Student: The target is the twitching motility protein PilT from Clostridia.

Target sequence: MIRLIYGKKGSGKSKRLLDMANAEVENATGDIVYIDDNNRCIYDLNHKIRFINTADYEIDNADKLYGFICGILSENFDISSIYIDGLKKLISKEDKELEELLERLDKQFSDIDAYIVLSGGEKAPAFLEKYMN

Starting minibinder: MSDRLSLREISFEQFLYYVEKAMEFRKARRAAGGGDRELSRALEEEYEYLRRRARFYFLLFEAAA

Structure prediction before any mutation:
């Protein structure tokens, strides 16, 4: 199930995501994956969390990102939660592409907990509202 | 204008196909649990096959220039 952490750039969303992932280690019954587009948080992540830097791959559109995430899940049956930051650089700025990506991911995340950071304006586009509860 | 996909593009398209199918079987296997042993085995076998195919095409994608 997808839950968004939405807000303005610099509003502390990445810190929240990091803290949530680290806190999950204490309660997790499965493996935890943390995805980002840089290495800034790797030293603050619990070493039981699998960290993946998308910059190490040629992920430059929504299809590649979707396939990459599905590949991670398909290699590890025991993943119970996934934490995703750094999406904005990886996809088009068009709302339609983002909406379609989230719908495809939501189908794949029906049996896991997924937390995704997104930066934007004051108000989230309407299509995001179903993921913010 | 060329309509032909490169080896790299073809490899990624095949990777997407197999990884999406693998994810379908992963979810079906998790939902089935262990109640029907024959179904669970069949789902696991197909899941493993699809994973190997996906991995093969992902490695081709990475290797292609």
């Amino acid at each position: 199930m997808i839950r968004l952490i939405y807000g303005k750039k610099g509003s502390g969303k990445s810190k929240r995501l990091l803290d949530m992932a680290n806190a999950e280690v204490e309660n997790a019954t499965g493996d935890i994956v943390y995805i980002d587009d840089n290495n800034r948080c790797i030293y603050d992540l619990n070493h039981k969390i699998r960290f993946i830097n998308t910059a190490d791959y040629e992920i430059d559109n929504a299809d590649k990102l979707y396939g990459f995430i599905c590949g991670i899940l398909s290699e590890n049956f025991d993943i119970s939660s996934i934490y995703i930051d750094g999406l904005k650089k990886l996809i088009s700025k068009e709302d339609k592409e983002l909406e379609e990506l989230l719908e495809r991911l939501d189908k794949q995340f029906s049996d896991i907990d997924a937390y995704i950071v997104l930066s934007g304006g004051e108000k989230a586009p309407a299509f995001l509202e179903k993921y913010m509860n | 204008m060329s309509d032909r996909l490169s080896l790299r593009e073809i490899s990624f398209e095949q990777f997407l196909y197999y990884v999406e199918k693998a994810m379908e079987f992963r979810k079906a296997r998790r939902a089935a649990g262990g109640g029907d042993r024959e179904l669970s085995r069949a789902l696991e076998e197909e899941y493993e096959y699809l994973r190997r195919r996906a991995r093969f095409y992902f490695l081709l994608f990475e290797a292609a220039a």

Tutor: All structures and binding outcomes here are computed rather than measured.

Student: What does Leu16→Met/Arg26→Ile do to the binder?

Tutor: Computed binding goes down. Both substitutions lie in the first helix, and the second removes a positive charge. Neither the start nor this variant has a reliable placement on the target, so contacts cannot explain the drop.

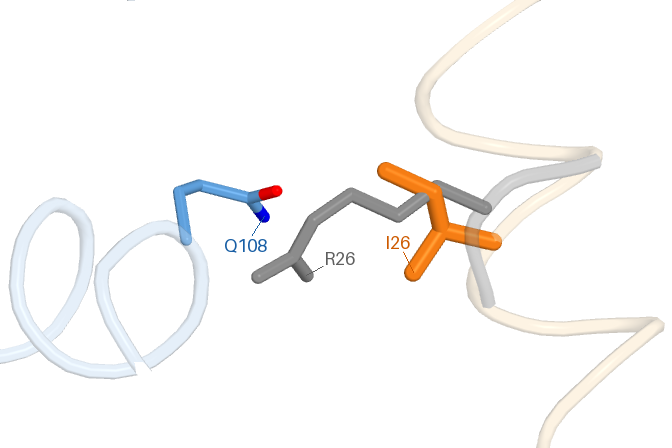
Arg26→Ile near target Gln108, with the old binder overlaid on the new pose, the old side chain gray, the new one orange and target residues blue. In every panel, a dashed line is a polar contact in that particular model; a bond that most other predictions lack is treated as absent in the text.

Student: And Met23→Arg?

Tutor: It is predicted to impair binding. A hydrophobic side chain in the first helix becomes charged, but the docking stays too uncertain to interpret.

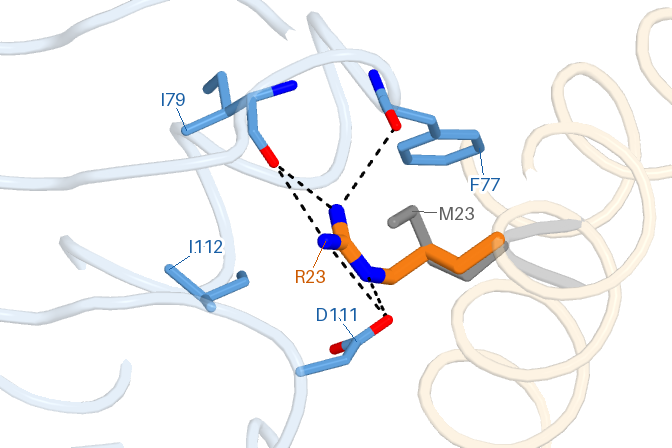
Met23→Arg near target Phe77, Ile79 and Asp111, with the old binder overlaid on the new pose.

Student: What about Phe15→Gln/Lys27→His?

Tutor: The pair is inferior to the start by the score. The first helix gives up an aromatic ring and a lysine's charge, again without settling into a dependable position.

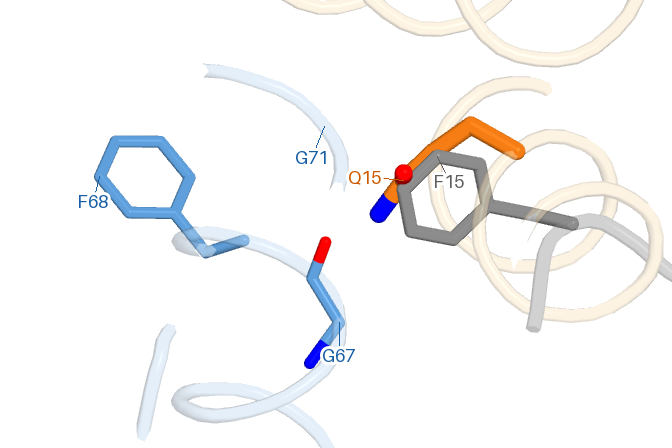
Phe15→Gln near target Gly67, Phe68 and Gly71.

Student: How does Leu16→Lys/Arg30→Met fare?

Tutor: It is expected to be a weaker binder. Positive charge moves along the first helix, with no trustworthy contacts to show why that hurts. The start remains the incumbent, the best design so far.

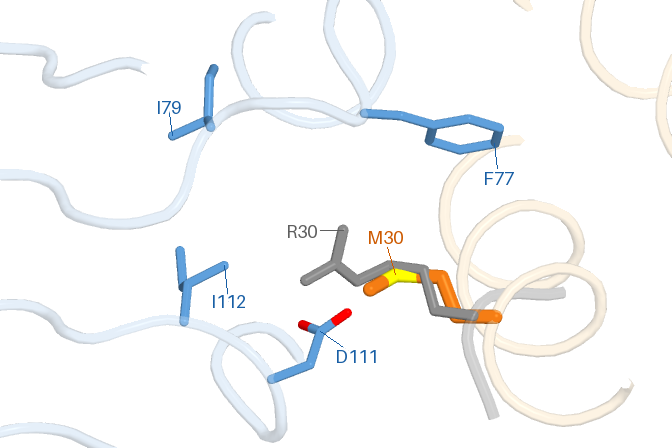
Arg30→Met near target Phe77, Ile79 and Asp111.

Student: What happens with Lys27→Arg/Gly33→Leu?

Tutor: The modelled interface improves greatly, and the binder now takes a well-defined position. Its Arg27, in the first helix, hydrogen-bonds to target Gln108 and lies against target Asp111. Its Leu33, in the following loop, rests on target Phe77. Arginine offers more hydrogen-bond donors than lysine, and leucine adds hydrophobic surface that glycine lacks, so either could help. This becomes the incumbent.

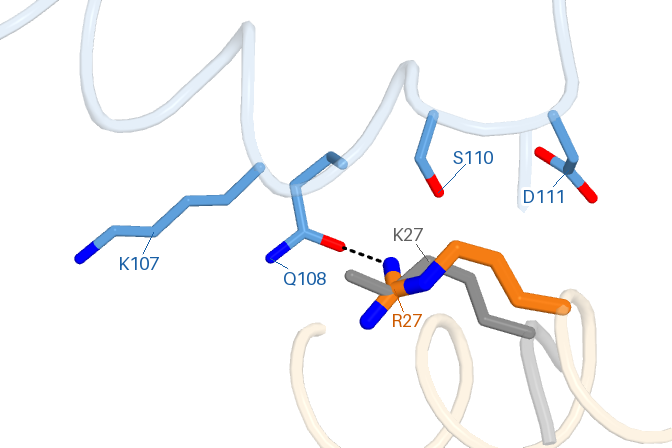
Lys27→Arg beside target Lys107, Gln108 and Asp111.

Student: Building on that, Met23→Val/Tyr47→Val?

Tutor: Computed binding falls sharply. Val23 keeps methionine's target neighbours, Cys70, Leu73, Ser74 and Gln108. On the binder's second helix, Val47 still touches target Phe77 but loses tyrosine's packing on target Ser74 and its hydrogen bond to that residue's backbone. Amid other shifts, salt bridges from binder Arg8 to target Glu58 and binder Glu20 to target Arg104 disappear. The shorter side chains may seat the helices less well.

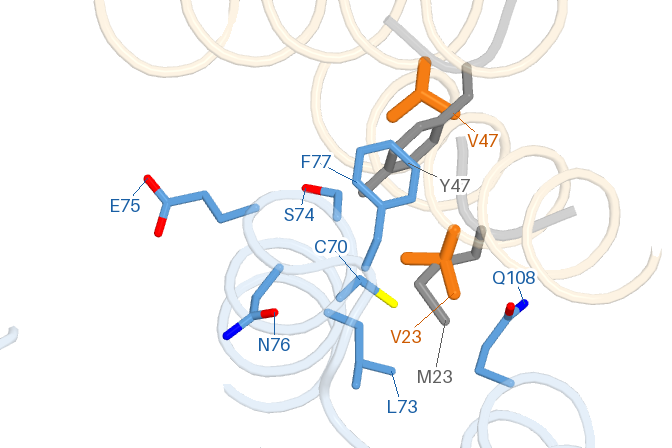
Met23→Val/Tyr47→Val beside target Cys70, Leu73, Ser74 and Phe77.

Student: What comes of Phe12→His/Arg26→Val?

Tutor: The modelled interface deteriorates badly, leaving no reliable placement. In the incumbent, Phe12 lies against target Asp63 and Lys64, while Arg26 hydrogen-bonds to the target backbone at Leu73, Asn76, Phe77 and Ile79. Arginine suits such a cluster of backbone oxygens, and valine's side chain cannot donate hydrogen bonds. That is a plausible cause, though His12 may contribute.

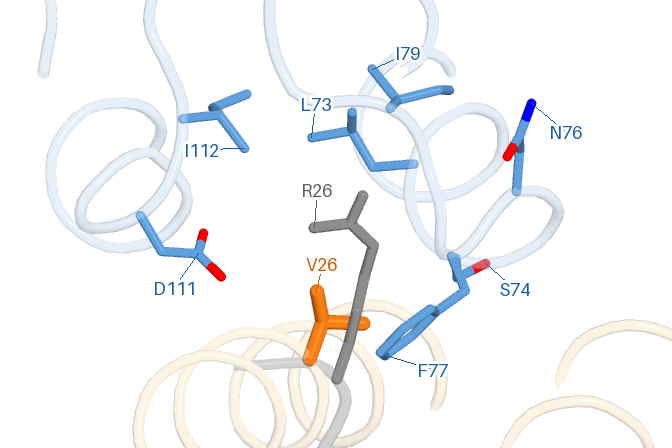
Arg26→Val near target Leu73, Asn76, Phe77 and Ile79, with the variant overlaid on the earlier pose.

Student: And Arg27→Met alone?

Tutor: It is predicted to impair binding severely, and the docking becomes uncertain. Methionine is long and flexible, but cannot replace arginine's hydrogen bond to target Gln108 or its charge beside target Asp111. Length alone seems insufficient.

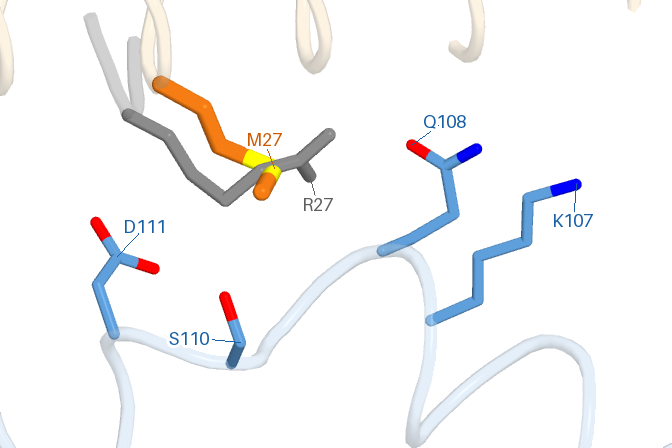
Arg27→Met near target Gln108 and Asp111.

Student: What about Arg27→Lys/Glu62→Met?

Tutor: Computed binding goes down, though the binder stays docked. Lys27 bonds to the backbone of target Lys107 in place of arginine's contacts with target Gln108 and Asp111, and binder Arg30 loses its backbone bond to Asp111. Met62, on the second helix, only grazes target Tyr57, where glutamate had no lasting contact. Lysine looks like an imperfect stand-in, although the substitutions are not separated.

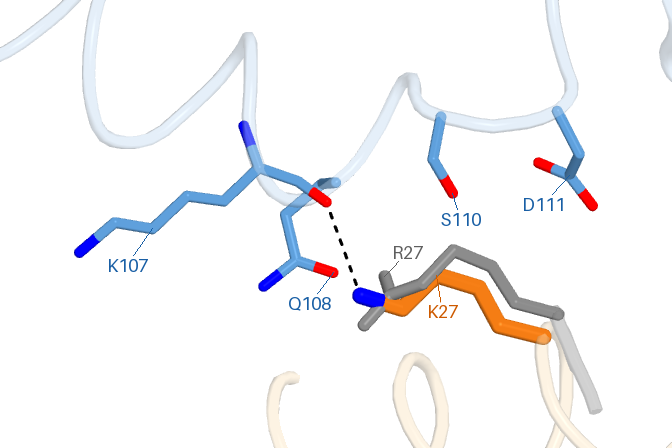
Arg27→Lys beside target Lys107, Gln108 and Asp111.

Student: How does Arg26→Asn/Tyr47→Glu turn out?

Tutor: It is far inferior by the score, with no dependable placement. Asparagine is probably too short for Arg26's backbone bonds. Glutamate lacks tyrosine's ring for packing on target Phe77, and brings negative charge toward a region containing target Glu75 and Asp78.

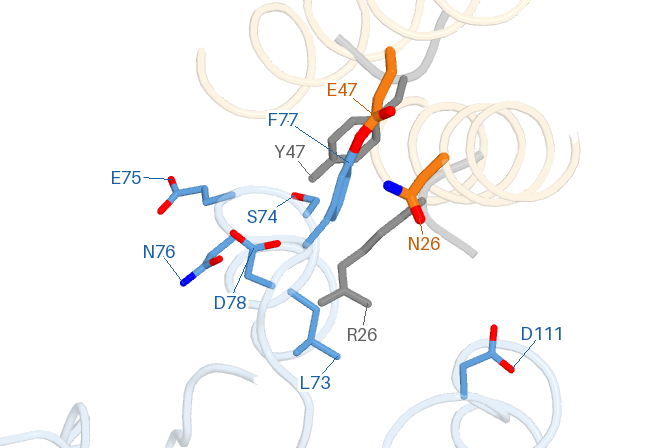
Arg26→Asn/Tyr47→Glu near target Ser74, Glu75, Phe77 and Asp78.

Student: And Arg26→Pro/Arg30→Phe?

Tutor: This is expected to be a much weaker binder, and its position is no longer clear. Binder Arg30 had packed on target Phe77, formed a salt bridge with target Asp111 and hydrogen-bonded to the backbone of both. Phenylalanine could replace only the packing. Proline removes Arg26's side-chain bonds and may also distort the helix.

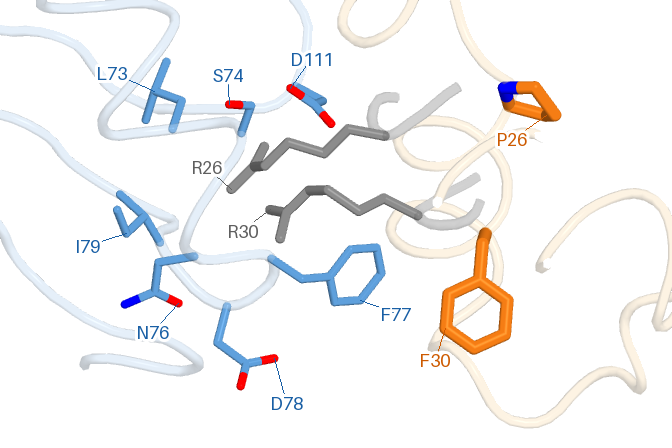
Arg26→Pro/Arg30→Phe near target Leu73, Phe77 and Asp111, with the variant overlaid on the earlier pose.

Student: What does Arg30→Asp/Phe61→Tyr do?

Tutor: Computed binding drops steeply, and the docking is unreliable. Phe61, on the binder's second helix, only brushed target Lys64. The likelier cause is Asp30, which would turn attraction to target Asp111 into repulsion.

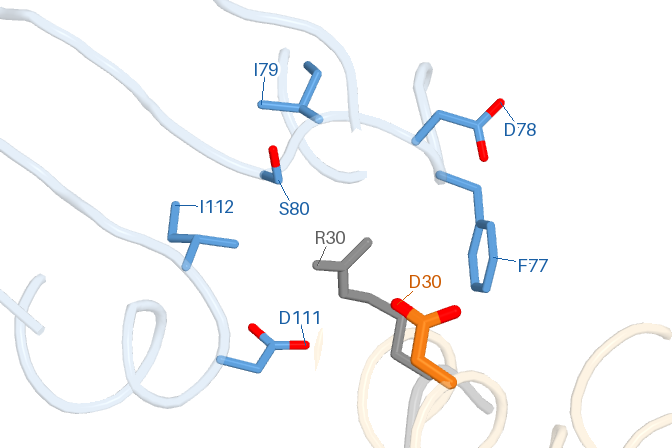
Arg30→Asp near target Phe77, Asp78 and Asp111, with the variant overlaid on the earlier pose.

Student: What about Glu20→Ala?

Tutor: The modelled interface deteriorates drastically and loses its defined arrangement. From the first helix, Glu20 had packed against and hydrogen-bonded to target Tyr66, and formed a salt bridge with target Arg104. Alanine has neither the reach nor the carboxylate, so this substitution appears to remove an anchor.

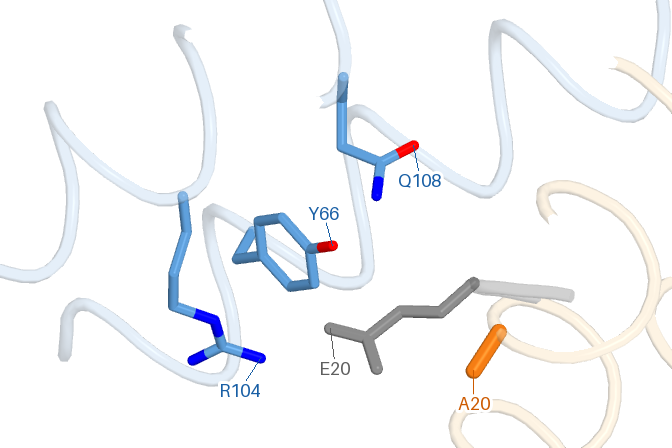
Glu20→Ala near target Tyr66 and Arg104.

Student: And Ala22→Thr/Arg30→Tyr?

Tutor: The pair is predicted to impair binding greatly, with no settled placement. Tyrosine can donate a hydrogen bond but cannot reproduce Arg30's salt bridge to target Asp111. Binder Ala22 just skimmed target Ser74, and branched threonine might crowd that spot or weaken the first helix.

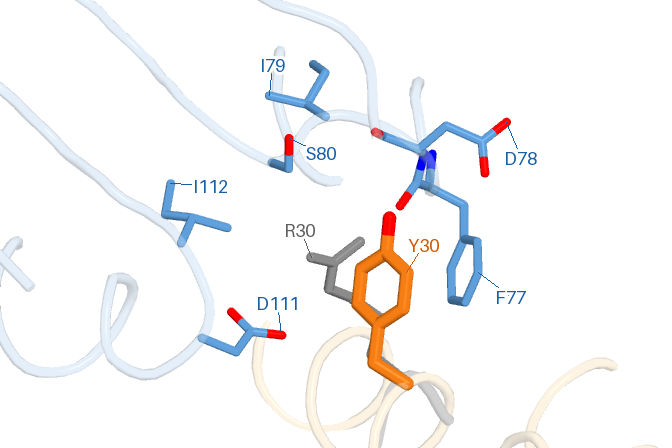
Arg30→Tyr near target Phe77 and Asp111, with the variant overlaid on the earlier pose.

Student: How does Glu20→Ile/Arg27→Tyr compare?

Tutor: By the score it falls far below the incumbent, and its docking is uncertain. Glu20's polar links to target Tyr66 and Arg104 go, as does Arg27's charge beside target Asp111. Each position has already suffered from an uncharged replacement, and bulk evidently does not compensate.

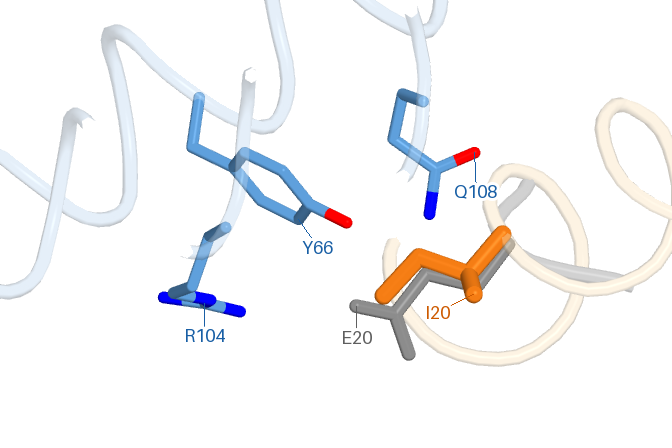
Glu20→Ile near target Tyr66 and Arg104, with the variant overlaid on the earlier pose.

Student: What happens with Met23→Phe/Arg29→Phe?

Tutor: Computed binding goes down a long way. Phe23 still meets target Cys70, Leu73 and Ser74, but trades target Gln108 for Phe109. Phe29, in the same helix, rests on target Phe77 as arginine did. Binder Arg27 gains a backbone bond to target Gln108, but binder Arg26 loses those to target Asn76, Phe77 and Ile79. Perhaps one of the rigid rings displaces it.

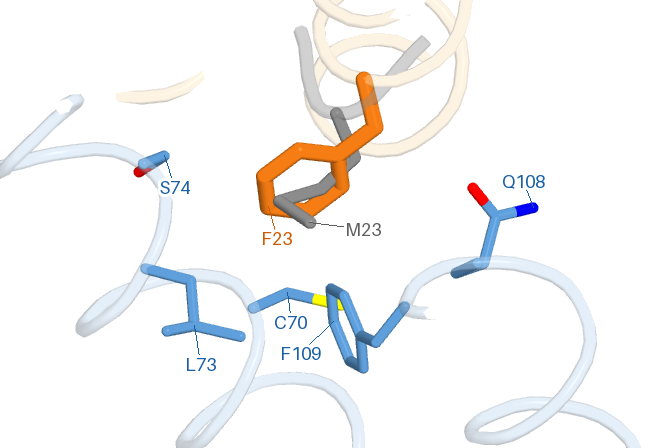
Met23→Phe beside target Cys70, Leu73, Ser74 and Phe109.

Student: And Met23→Leu/Arg30→Gln?

Tutor: The result is expected to be a far weaker binder. Leu23 retains methionine's packing partners, but Gln30 has no steady hold on the target, and binder Arg26 loses its backbone bonds to target Leu73, Asn76 and Ile79. This points toward losing Arg30, which may help hold its neighbour in place.

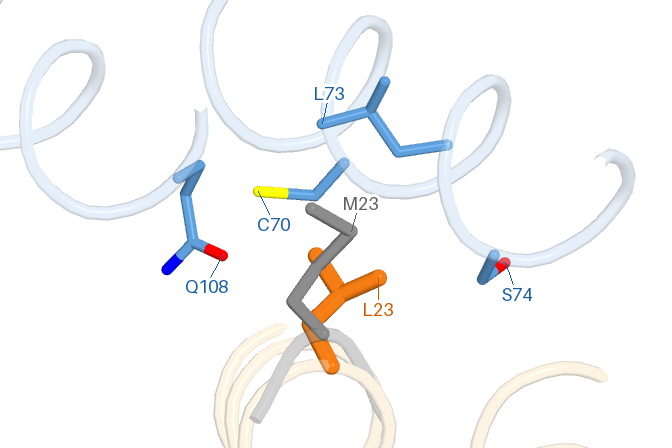
Met23→Leu beside target Cys70, Leu73, Ser74 and Gln108.

Student: What about Phe12→Trp?

Tutor: The modelled interface improves. Phenylalanine only packed on target Asp63 and Lys64. Tryptophan hydrogen-bonds to Asp63 and covers Lys64 and target Gly67, while binder Phe61 now packs on Lys64 too. The indole's NH probably suits the acidic residue, and its broad ring the space left by glycine. This is the new incumbent.

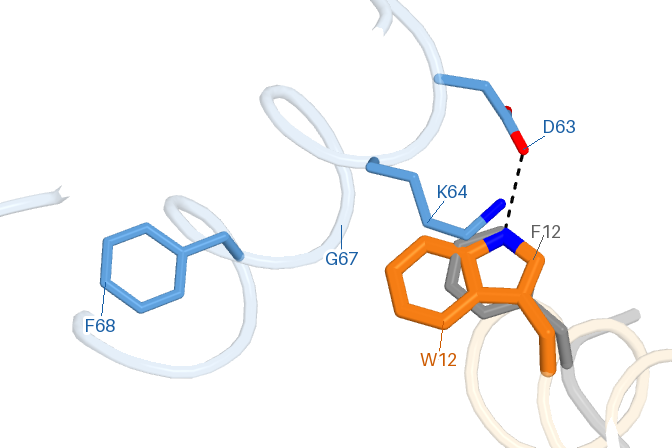
Phe12→Trp beside target Asp63, Lys64 and Gly67.

Student: From there, Met23→Leu/Arg29→Val?

Tutor: It is predicted to improve binding, and becomes the incumbent. Leu23 keeps the same target partners as methionine, and Val29 replaces arginine against target Phe77. The contacts do not explain the gain: binder Glu20 loses its salt bridge to target Arg104, Leu33 leaves target Phe77, and Tyr47 stops packing on target Ser74. Neither substitution earns sole credit, but leucine's acceptance here suggests Gln30 was the trouble in the earlier round.

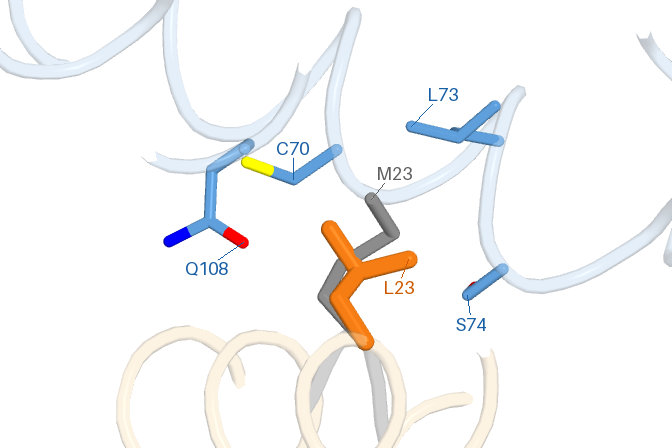
Met23→Leu beside target Cys70, Leu73, Ser74 and Gln108.

Student: Which design is best overall?

Tutor: That one, which is far superior to the start by the score. It carries Phe12→Trp/Met23→Leu/Lys27→Arg/Arg29→Val/Gly33→Leu.

Final sequence: MSDRLSLREISWEQFLYYVEKALEFRRAVRAALGGDRELSRALEEEYEYLRRRARFYFLLFEAAA

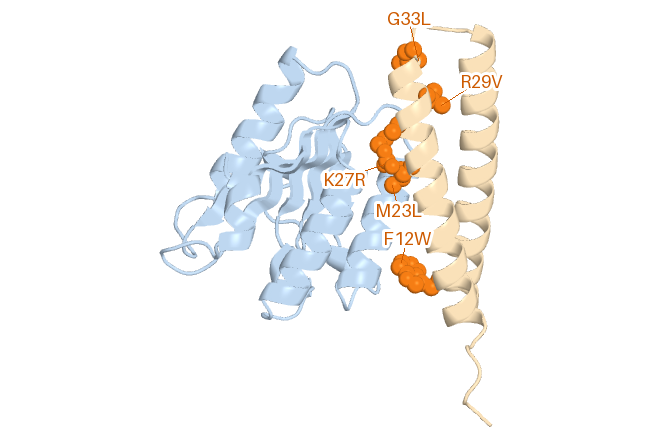
The whole final complex, with the target pale blue, the binder pale orange and side chains that differ from the start as orange spheres.

Student: So what does this target want from a binder?

Tutor: The predictions favor a first helix combining hydrophobic packing with polar anchors. Binder Trp12 bonds to target Asp63, and Phe15, Leu16 and Val19 cover target Tyr66, Gly67, Cys70 and Gly71. Position 23 suits a medium hydrophobic side chain, leucine or methionine, against target Cys70 and Leu73, and valine suffices at 29 against target Phe77.

They also favor glutamate at 20 for target Tyr66, and arginines at 26, 27 and 30 for the target's loop backbone around Phe77 and its Gln108 and Asp111. Binder Arg8 pairs with target Glu58. From the second helix, Tyr47 bonds to the backbone of target Ser74, Arg51 pairs with target Glu75, and Phe61 rests on target Lys64.

Above all, the predictions argue against replacing Glu20 or Arg27, each costly alone. Replacing Arg26, Arg30 or Tyr47, or putting valine or phenylalanine at 23, also looks unfavorable, though that evidence comes from paired substitutions.